Designing a minibinder against SatD

A leucine on a helix of SatD, a protein from Methanomicrobiaceae, lay at the middle of the site considered here, with nonpolar neighbours beside it and arginines and lysines toward the rim. All structures and outcomes below came from a predictive model, and none was measured.

Target sequence: MSKRLFAALTGDLTDYSKLEEEDRINYVNCLREILSILKERGLIYQIFRGDSFQAVLPSPGDALSTALIIRAYIISRKFDSKSKIRPDVRIAIGVGGIDHYNEENISSSDGEAFRNSGPELDRMDKKRQKTVIKTNFPEVNRELKTECALLDAVISKWTSNQAEVVYYTLSGKNQTETAKILNISQSNVSSKLNSANFDSFKVMIERYRELIDGAEQ

Starting binder: MSEEAKYVLEVIEDVVKEEGDKKYQKEKKKSFRNFLKSQGYKVKNVSDEVIDKFALIPGFGVHLPMLIIVFAMEADDPPEEKKELGKLRR

This is the structural model for those sequences.
């Protein structure tokens, strides 16, 4: 029987320690909010040390889109204070098997997916990298290394308003639904998606899934 | 060039070193810069040697749209679909 693959996501809020306490509390609340929403869609997660999380997806092909949903949500948030710090989250995606899996205490779980996720977060350049992906397939890793660098470069230019529209679109809302939720015109939604280069992200999400599905065979 | 674009180039250099020239050697090639010009892309801020390395990365065709976005390679004449986007700014 082929080894079943999972995705483990390990991440932390960028620049958390540089914020005043009120902003830190709001930042963590935003993280809790998006992970709770994703839990209703099958994500299993834990938050630890205030600003860090670990999560598991039994469908590893969904890991990139899930990471991008989390980042888009966090980037779209605004602090109440005069802080100039841009909210974002670093996420290391580890793809692999899981030896032991405890839904109520992910930190006690073990396996390749976790070994490909947690240590990779520690290796990330804090200023230059926000999304990395590691599998046990070197050819897949080589292609995704460039993909992750490119997506990070494009995401670095998102405004909070662009990220908000991207969030709803990745979450499955069409442009009419997104416009209603945000109380803006549908043409404004379309313009923001274009400025965020959303069509290029769709291509990357589809390619990631193809690479993971191919590796699972 | 932006700091983000510089980082992407560092990653591409590393990936290309690991991959070698196998893919590039298999294909009949004109300069990749000349290929981009034939497709209407304006090449700027990047040397010919660096642009030719883009063709060596795994998944190059999938990455081409984001490579254009990151390195500000603009078409000499925008595609017809860009006219629709201009209407949306009103």
């Amino acid at each position: 029987m082929s080894k079943r693959l999972f995705a483990a996501l390990t991440g932390d809020l960028t620049d958390y320690s540089k914020l005043e306490e009120e902003d830190r509390i709001n930042y963590v609340n935003c993280l809790r909010e998006i992970l709770s929403i994703l839990k209703e869609r099958g994500l299993i997660y834990q938050i630890f040390r205030g600003d860090s999380f670990q999560a598991v997806l039994p469908s590893p092909g969904d890991a990139l889109s899930t990471a991008l949903i989390i980042r888009a949500y966090i980037i779209s948030r605004k602090f109440d204070s005069k802080s100039k710090i841009r909210p974002d989250v670093r996420i290391a995606i580890g793809v692999g098997g899981i030896d032991h899996y405890n839904e109520e205490n992910i930190s006690s779980s073990d396996g390749e997916a976790f070994r490909n996720s947690g240590p990779e977060l520690d290796r990330m350049d804090k200023k230059r990298q926000k999304t990395v992906i590691k599998t046990n397939f070197p050819e897949v890793n080589r292609e995704l290394k460039t993909e992750c660098a490119l997506l990070d470069a494009v995401i670095s230019k998102w405004t909070s308003n662009q990220a908000e529209v991207v969030y709803y679109t990745l979450s499955g809302k069409n442009q009419t639904e997104t416009a209603k939720i945000l109380n803006i015109s549908q043409s404004n939604v379309s313009s923001k998606l274009n400025s965020a280069n959303f069509d290029s992200f769709k291509v990357m999400i589809e390619r990631y899934r193809e690479l993971i599905d191919g590796a699972e065979q | 060039m932006s700091e983000e674009a510089k980082y992407v180039l560092e990653v591409i250099e590393d990936v290309v070193k690991e991959e070698g020239d196998k893919k590039y050697q298999k294909e009949k090639k004109k300069s990749f810069r000349n290929f981009l010009k034939s497709q209407g892309y304006k090449v700027k801020n990047v040397s010919d040697e660096v642009i030719d390395k883009f063709a060596l990365i795994p998944g190059f065709g999938v990455h081409l749209p984001m490579l254009i976005i990151v390195f500000a390679m603009e078409a000499d004449d925008p595609p017809e679909e860009k006219k629709e986007l201009g209407k949306l700014r009103r």

That leucine was the target's Leu150. The 90-residue binder met it with Val8 from helix 1 and His63, Met66, Leu67 and Val70 from helix 4. Every residue numbered above 90 below belongs to the target. Each variant was made from the working design, meaning the best so far, and compared with it.

Variant 1. Glu18Trp and Met66Gly replaced a helix 1 glutamate lying against Arg142 and a methionine nestled among Leu150, Leu151, Val154, Ser200, Phe201 and Met204. The prediction placed this variant far below the working design, and it yielded no reliable pose. Glycine probably left the hydrophobic patch unfilled, although the bulky tryptophan may have contributed.

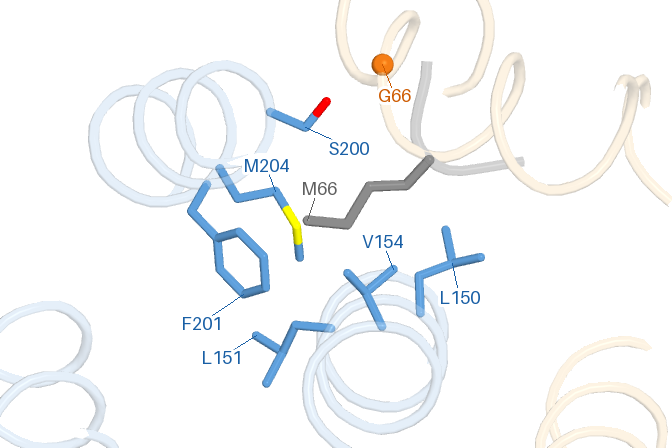
Met66Gly on the earlier pose, with the old side chain gray, the new residue orange, and target Leu150, Leu151, Val154, Ser200, Phe201 and Met204 blue. Dashes in these pictures mark polar contacts in a single prediction; the text counts only contacts that most of the models share.

Variant 2. Gly61Asp in helix 4 and Arg89Tyr in helix 5 changed residues with no consistent target contact. Modelled binding moved upward, and both mutations entered the working design. Neither new residue engaged the target, and Glu4 lost its salt bridge to Lys157, so the contacts did not explain the gain.

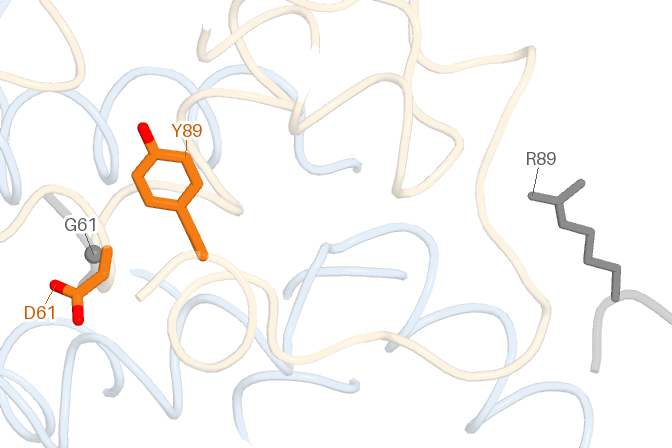
Arg89Tyr and Gly61Asp, with the old binder laid onto the new pose.

Variant 3. Glu10Tyr and Ile12Asp altered helix 1, where Glu10 formed a salt bridge with Arg128 and Ile12 grazed Thr146. Predicted association deteriorated sharply, and the binder could not be placed with confidence. A charge at the formerly nonpolar position 12 may have disturbed helix packing, but its effect was not isolated.

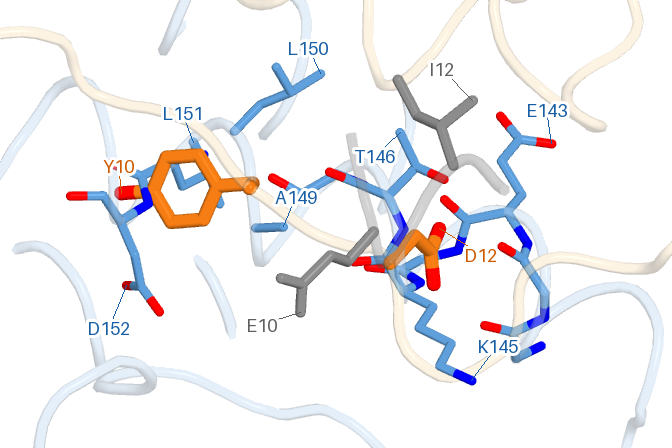
Glu10Tyr and Ile12Asp on the earlier pose, with target residues including Arg142, Lys145, Thr146 and Leu150.

Variant 4. Glu10Asp shortened the partner of Arg128, and Met66Asp replaced the methionine in the hydrophobic patch. The computed verdict was strongly destabilizing for binding. Asp10 lost the salt bridge, while Asp66 hydrogen-bonded to Ser200 and touched Met204 but left the rest of the patch. One hydrogen bond probably could not repay the cost of putting a carboxylate in oily surroundings.

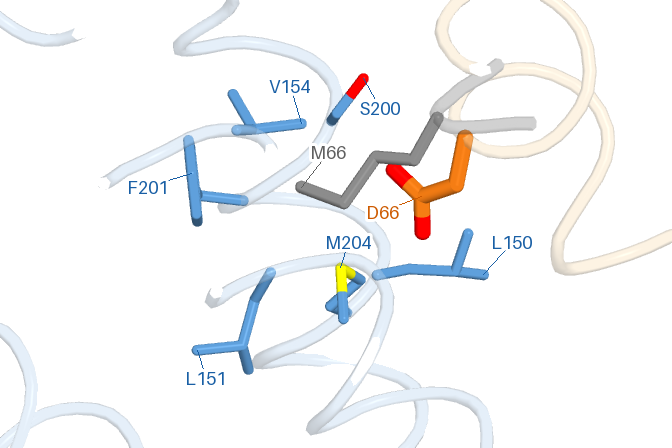
Met66Asp with target Leu150, Leu151, Val154, Ser200, Phe201 and Met204.

Variant 5. Glu18Gln changed a residue that now touched Arg142 and paired with Lys145, and Val62Met changed a helix 4 residue resting on Arg207. The model ranked the pair below the working design. Gln18 hydrogen-bonded to Arg142 and Met62 still met Arg207, so the missing salt bridge to Lys145 was a plausible cause.

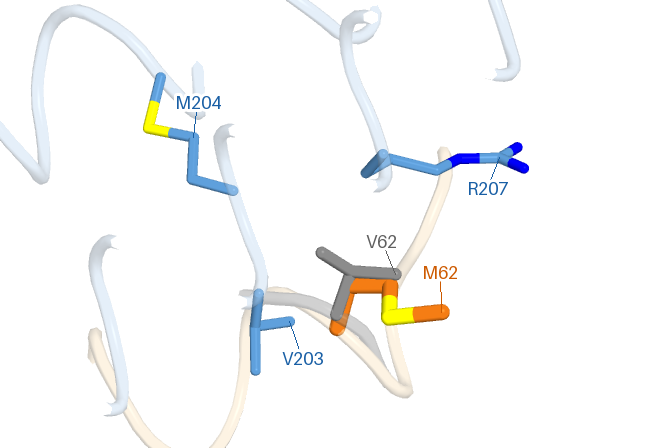
Val62Met with target Val203, Met204 and Arg207.

Variant 6. Glu18Tyr replaced the same glutamate, and Pro58Gly replaced a loop proline lying against Glu143. Per the model, binding moved steeply downward, with no dependable pose. Losing the acid near Arg142 and Lys145, loosening the loop, or both could have been responsible.

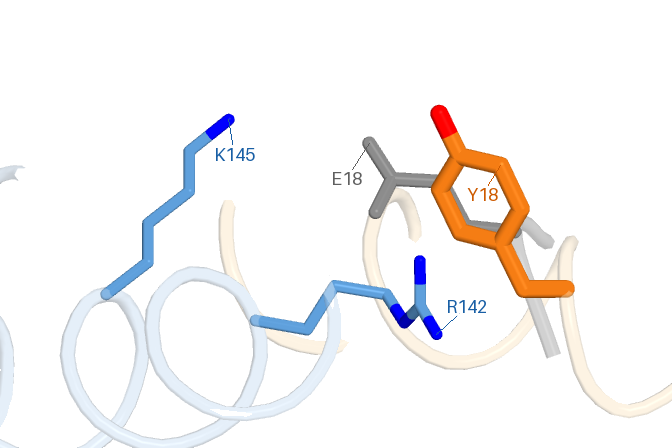
Glu18Tyr with target Arg142 and Lys145.

Variant 7. Glu10Phe replaced the partner of Arg128, and Ile57Pro changed a loop residue that brushed Thr146. Association appeared to deteriorate greatly in the prediction, which settled on no clear arrangement. Phenylalanine cannot form a salt bridge, and proline may have distorted the loop.

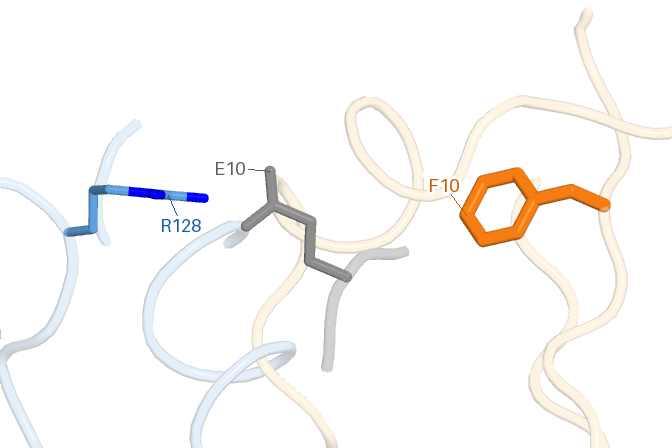
Glu10Phe on the earlier pose, beside target Arg128.

Variant 8. Glu4Gln changed a helix 1 residue against Ala153 and Ser156, while Glu19Arg reversed a loop charge paired with Arg142. The predicted verdict was roughly neutral, and neither was kept. Gln4 retained its contacts and hydrogen-bonded to the Lys127 backbone. Arg19 sat near the like charge of Arg142 but paired with Glu139, and the binder's Asp14 paired with Lys145, so gains may have offset losses.

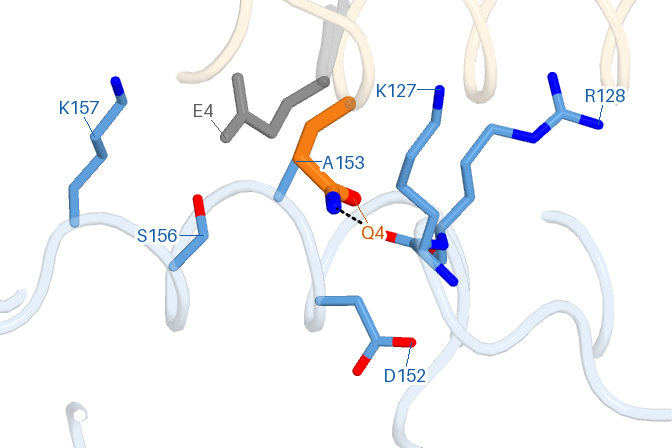
Glu4Gln with target Lys127, Arg128, Asp152, Ala153, Ser156 and Lys157.

Variant 9. Glu4Ser shortened the residue against Ala153 and Ser156, and Met66Ile put a branched side chain in the hydrophobic patch. The calculation placed this variant below the working design. Ser4 no longer reached Ser156, and Ile66 kept the patch except for Phe201. Either loss of reach might have mattered.

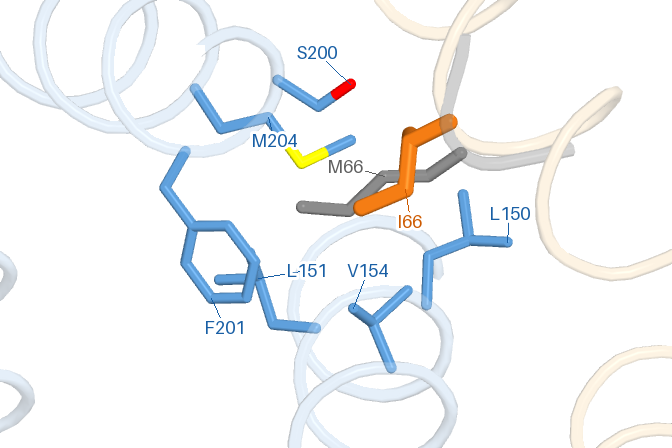
Met66Ile with target Leu150, Leu151, Val154, Ser200, Phe201 and Met204.

Variant 10. Glu4Lys reversed the charge beside Ala153 and Ser156, and Lys82Arg changed a helix 5 residue that skimmed Asn194 and Asn197. Expected binding moved downward. Lys4 hydrogen-bonded to the Lys127 backbone, as glutamine had, but came close to Lys130, suggesting repulsion. Arg82 made no lasting contact.

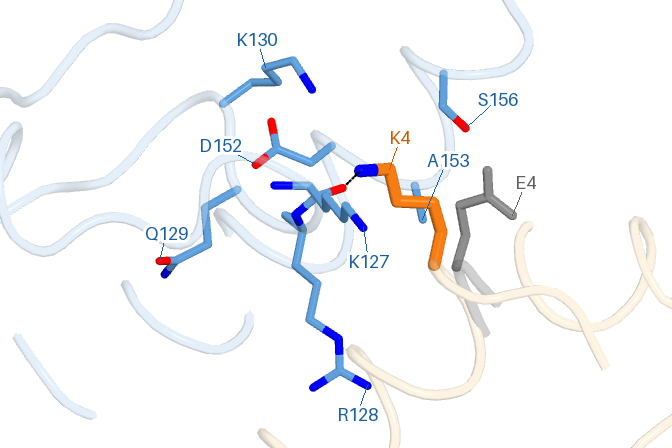
Glu4Lys with target residues including Lys127, Lys130, Ala153 and Ser156.

Variant 11. Glu10Arg reversed the charge paired with Arg128, and Leu67Val shortened a side chain touching Leu150. Modelled association seemed to hold, and the working design stayed unchanged. Val67 still reached Leu150. Arg10 lay near Arg128 and Glu19 lost its bridge to Arg142, but the binder's Glu3 now paired with Arg128, perhaps compensating. Glu10 therefore looked replaceable, which cautions against blaming its loss alone in variants 3, 4 and 7.

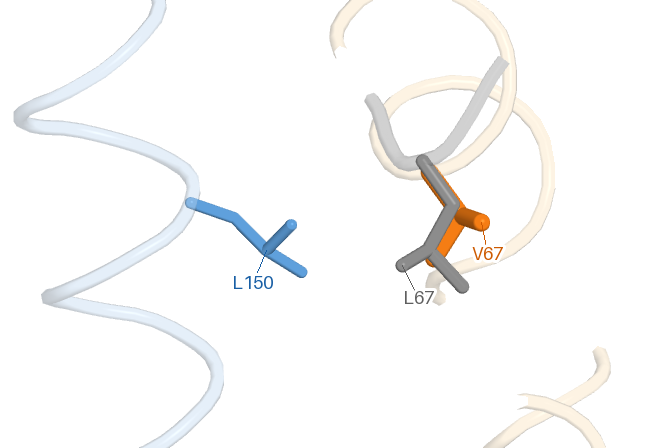
Leu67Val with target Leu150.

Variant 12. Glu19Asp shortened the loop acid paired with Arg142. His63Ser replaced a ring that touched Thr146, Glu147, Leu150 and Met204 and hydrogen-bonded to the Glu143 backbone. The computed verdict was stabilizing for binding, and both were carried forward. Asp19 kept the salt bridge, while Ser63 made only glancing contacts. Val62 now reached Val203, Pro58 met Arg142, and Val15 gained a backbone hydrogen bond to Arg142. The smaller serine may have let its neighbours settle closer, though neither mutation was tested alone.

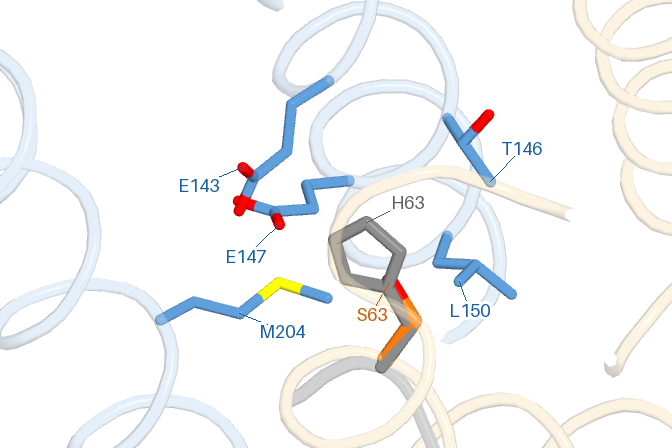
His63Ser with target Glu143, Thr146, Glu147, Leu150 and Met204.

Variant 13. Tyr7Ala removed a helix 1 ring that lay against Arg128, Gln129 and Ala149 and hydrogen-bonded to Gln129. Pro58Glu replaced the proline against Arg142 and Glu143. The prediction put the pair far below the working design, without a trustworthy pose. Alanine probably left a gap, and glutamate may have loosened the loop or repelled Glu143.

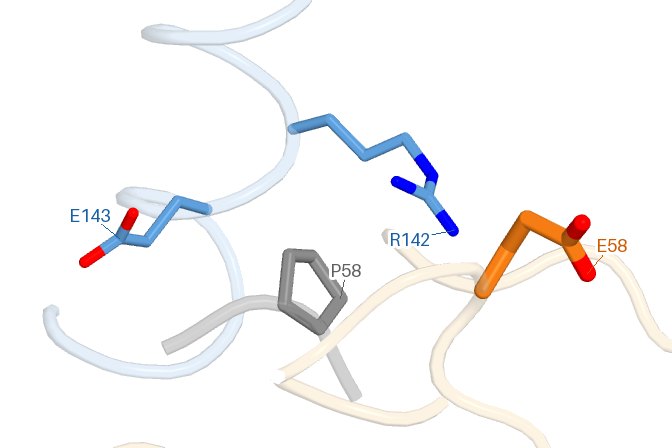
Pro58Glu on the earlier pose, with target Arg142 and Glu143.

Variant 14. Asp19Glu restored the longer acid at the Arg142 salt bridge, and Met66Leu changed the occupant of the hydrophobic patch. Per the model, binding moved neither clearly up nor down, and neither was adopted. Glu19 only brushed Arg142, while Leu66 retained Leu150, Ser200 and Met204. Partial nonpolar coverage of the patch apparently sufficed.

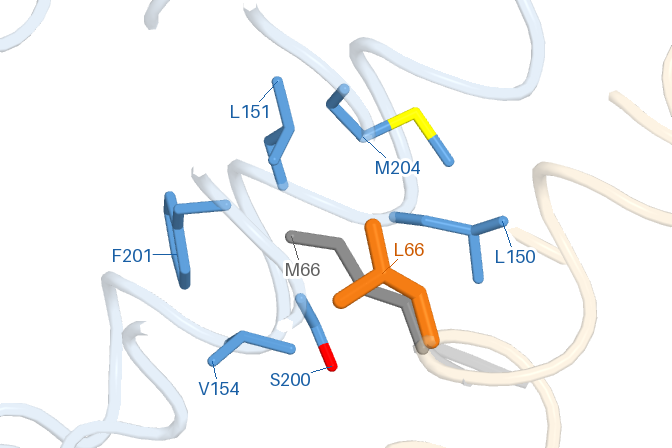
Met66Leu with target Leu150, Leu151, Val154, Ser200, Phe201 and Met204.

Variant 15. Val11Ile enlarged a helix 1 residue set against Lys145, Thr146 and Ala149, and Pro58Leu replaced the proline beside Arg142 and Glu143. Predicted association deteriorated severely, and no convincing pose emerged. The extra methyl group may have crowded the target helix, or the loop may have needed proline's rigidity.

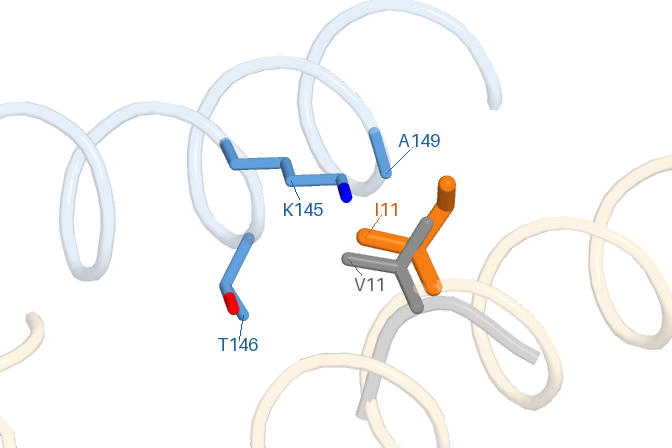
Val11Ile on the earlier pose, with target Lys145, Thr146 and Ala149.

Variant 16. Leu64Phe in helix 4 and Lys82Phe in helix 5 replaced residues that had no persistent target contact at this stage. The modelled verdict was stabilizing for binding, and both were kept. Neither ring engaged the target. Elsewhere Glu3 met Arg128, Val62 met Glu147 and Met73 met Val154, while Val11 lost Ala149 and Met66 lost Val154 and Ser200. Repacking within the binder may have shifted its helices, but the contacts gave no clear explanation.

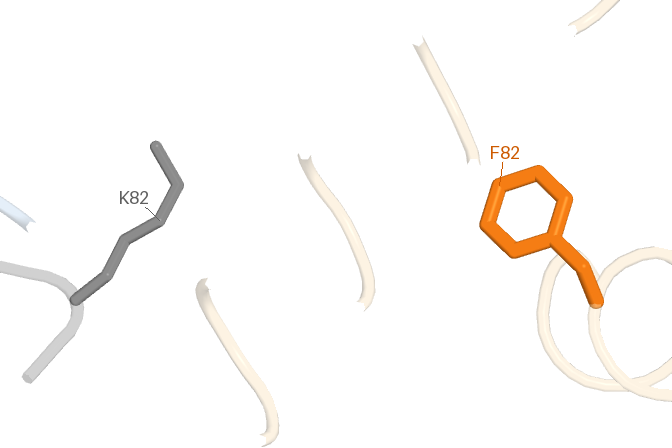
Lys82Phe, with the old binder laid onto the new pose.

Variant 16 was the best design overall, and its predicted binding was far better than that of the start, with a confidently modelled interface. It carried Glu19Asp, Gly61Asp, His63Ser, Leu64Phe, Lys82Phe and Arg89Tyr.

Final binder: MSEEAKYVLEVIEDVVKEDGDKKYQKEKKKSFRNFLKSQGYKVKNVSDEVIDKFALIPGFDVSFPMLIIVFAMEADDPPEEFKELGKLYR

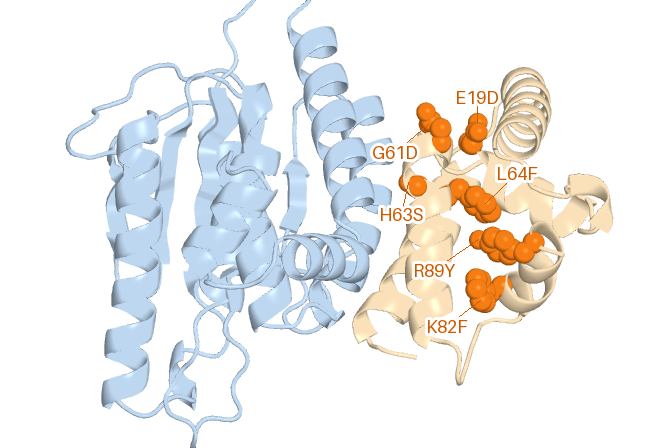
The final complex, with the target pale blue, the binder pale orange and the side chains that differ from the start as orange spheres.

The predictions favored a nonpolar centre, with the binder's Val8, Met66, Leu67 and Val70 around the target's Leu150, flanked by Val62 and Met73. Position 66 suited methionine or leucine, and position 67 tolerated valine. Around this centre they favored an aromatic, hydrogen-bonding Tyr7 at Gln129, a compact Val11, a rigid Pro58 and a small Ser63. Acids at positions 10, 18 and 19 complemented the target's Arg128 and Arg142, although reversals at 10 and 19 were tolerated when other salt bridges formed. Changes away from the interface also helped.

The predictions disfavored variants with glycine or aspartate at 66, and less severely isoleucine. They also disfavored those that removed Tyr7, Glu18 or Pro58, enlarged Val11, or introduced lysine at 4, an aromatic ring at 10, aspartate at 12 or proline at 57. Because every variant carried two mutations, each of these single-position preferences remains an inference.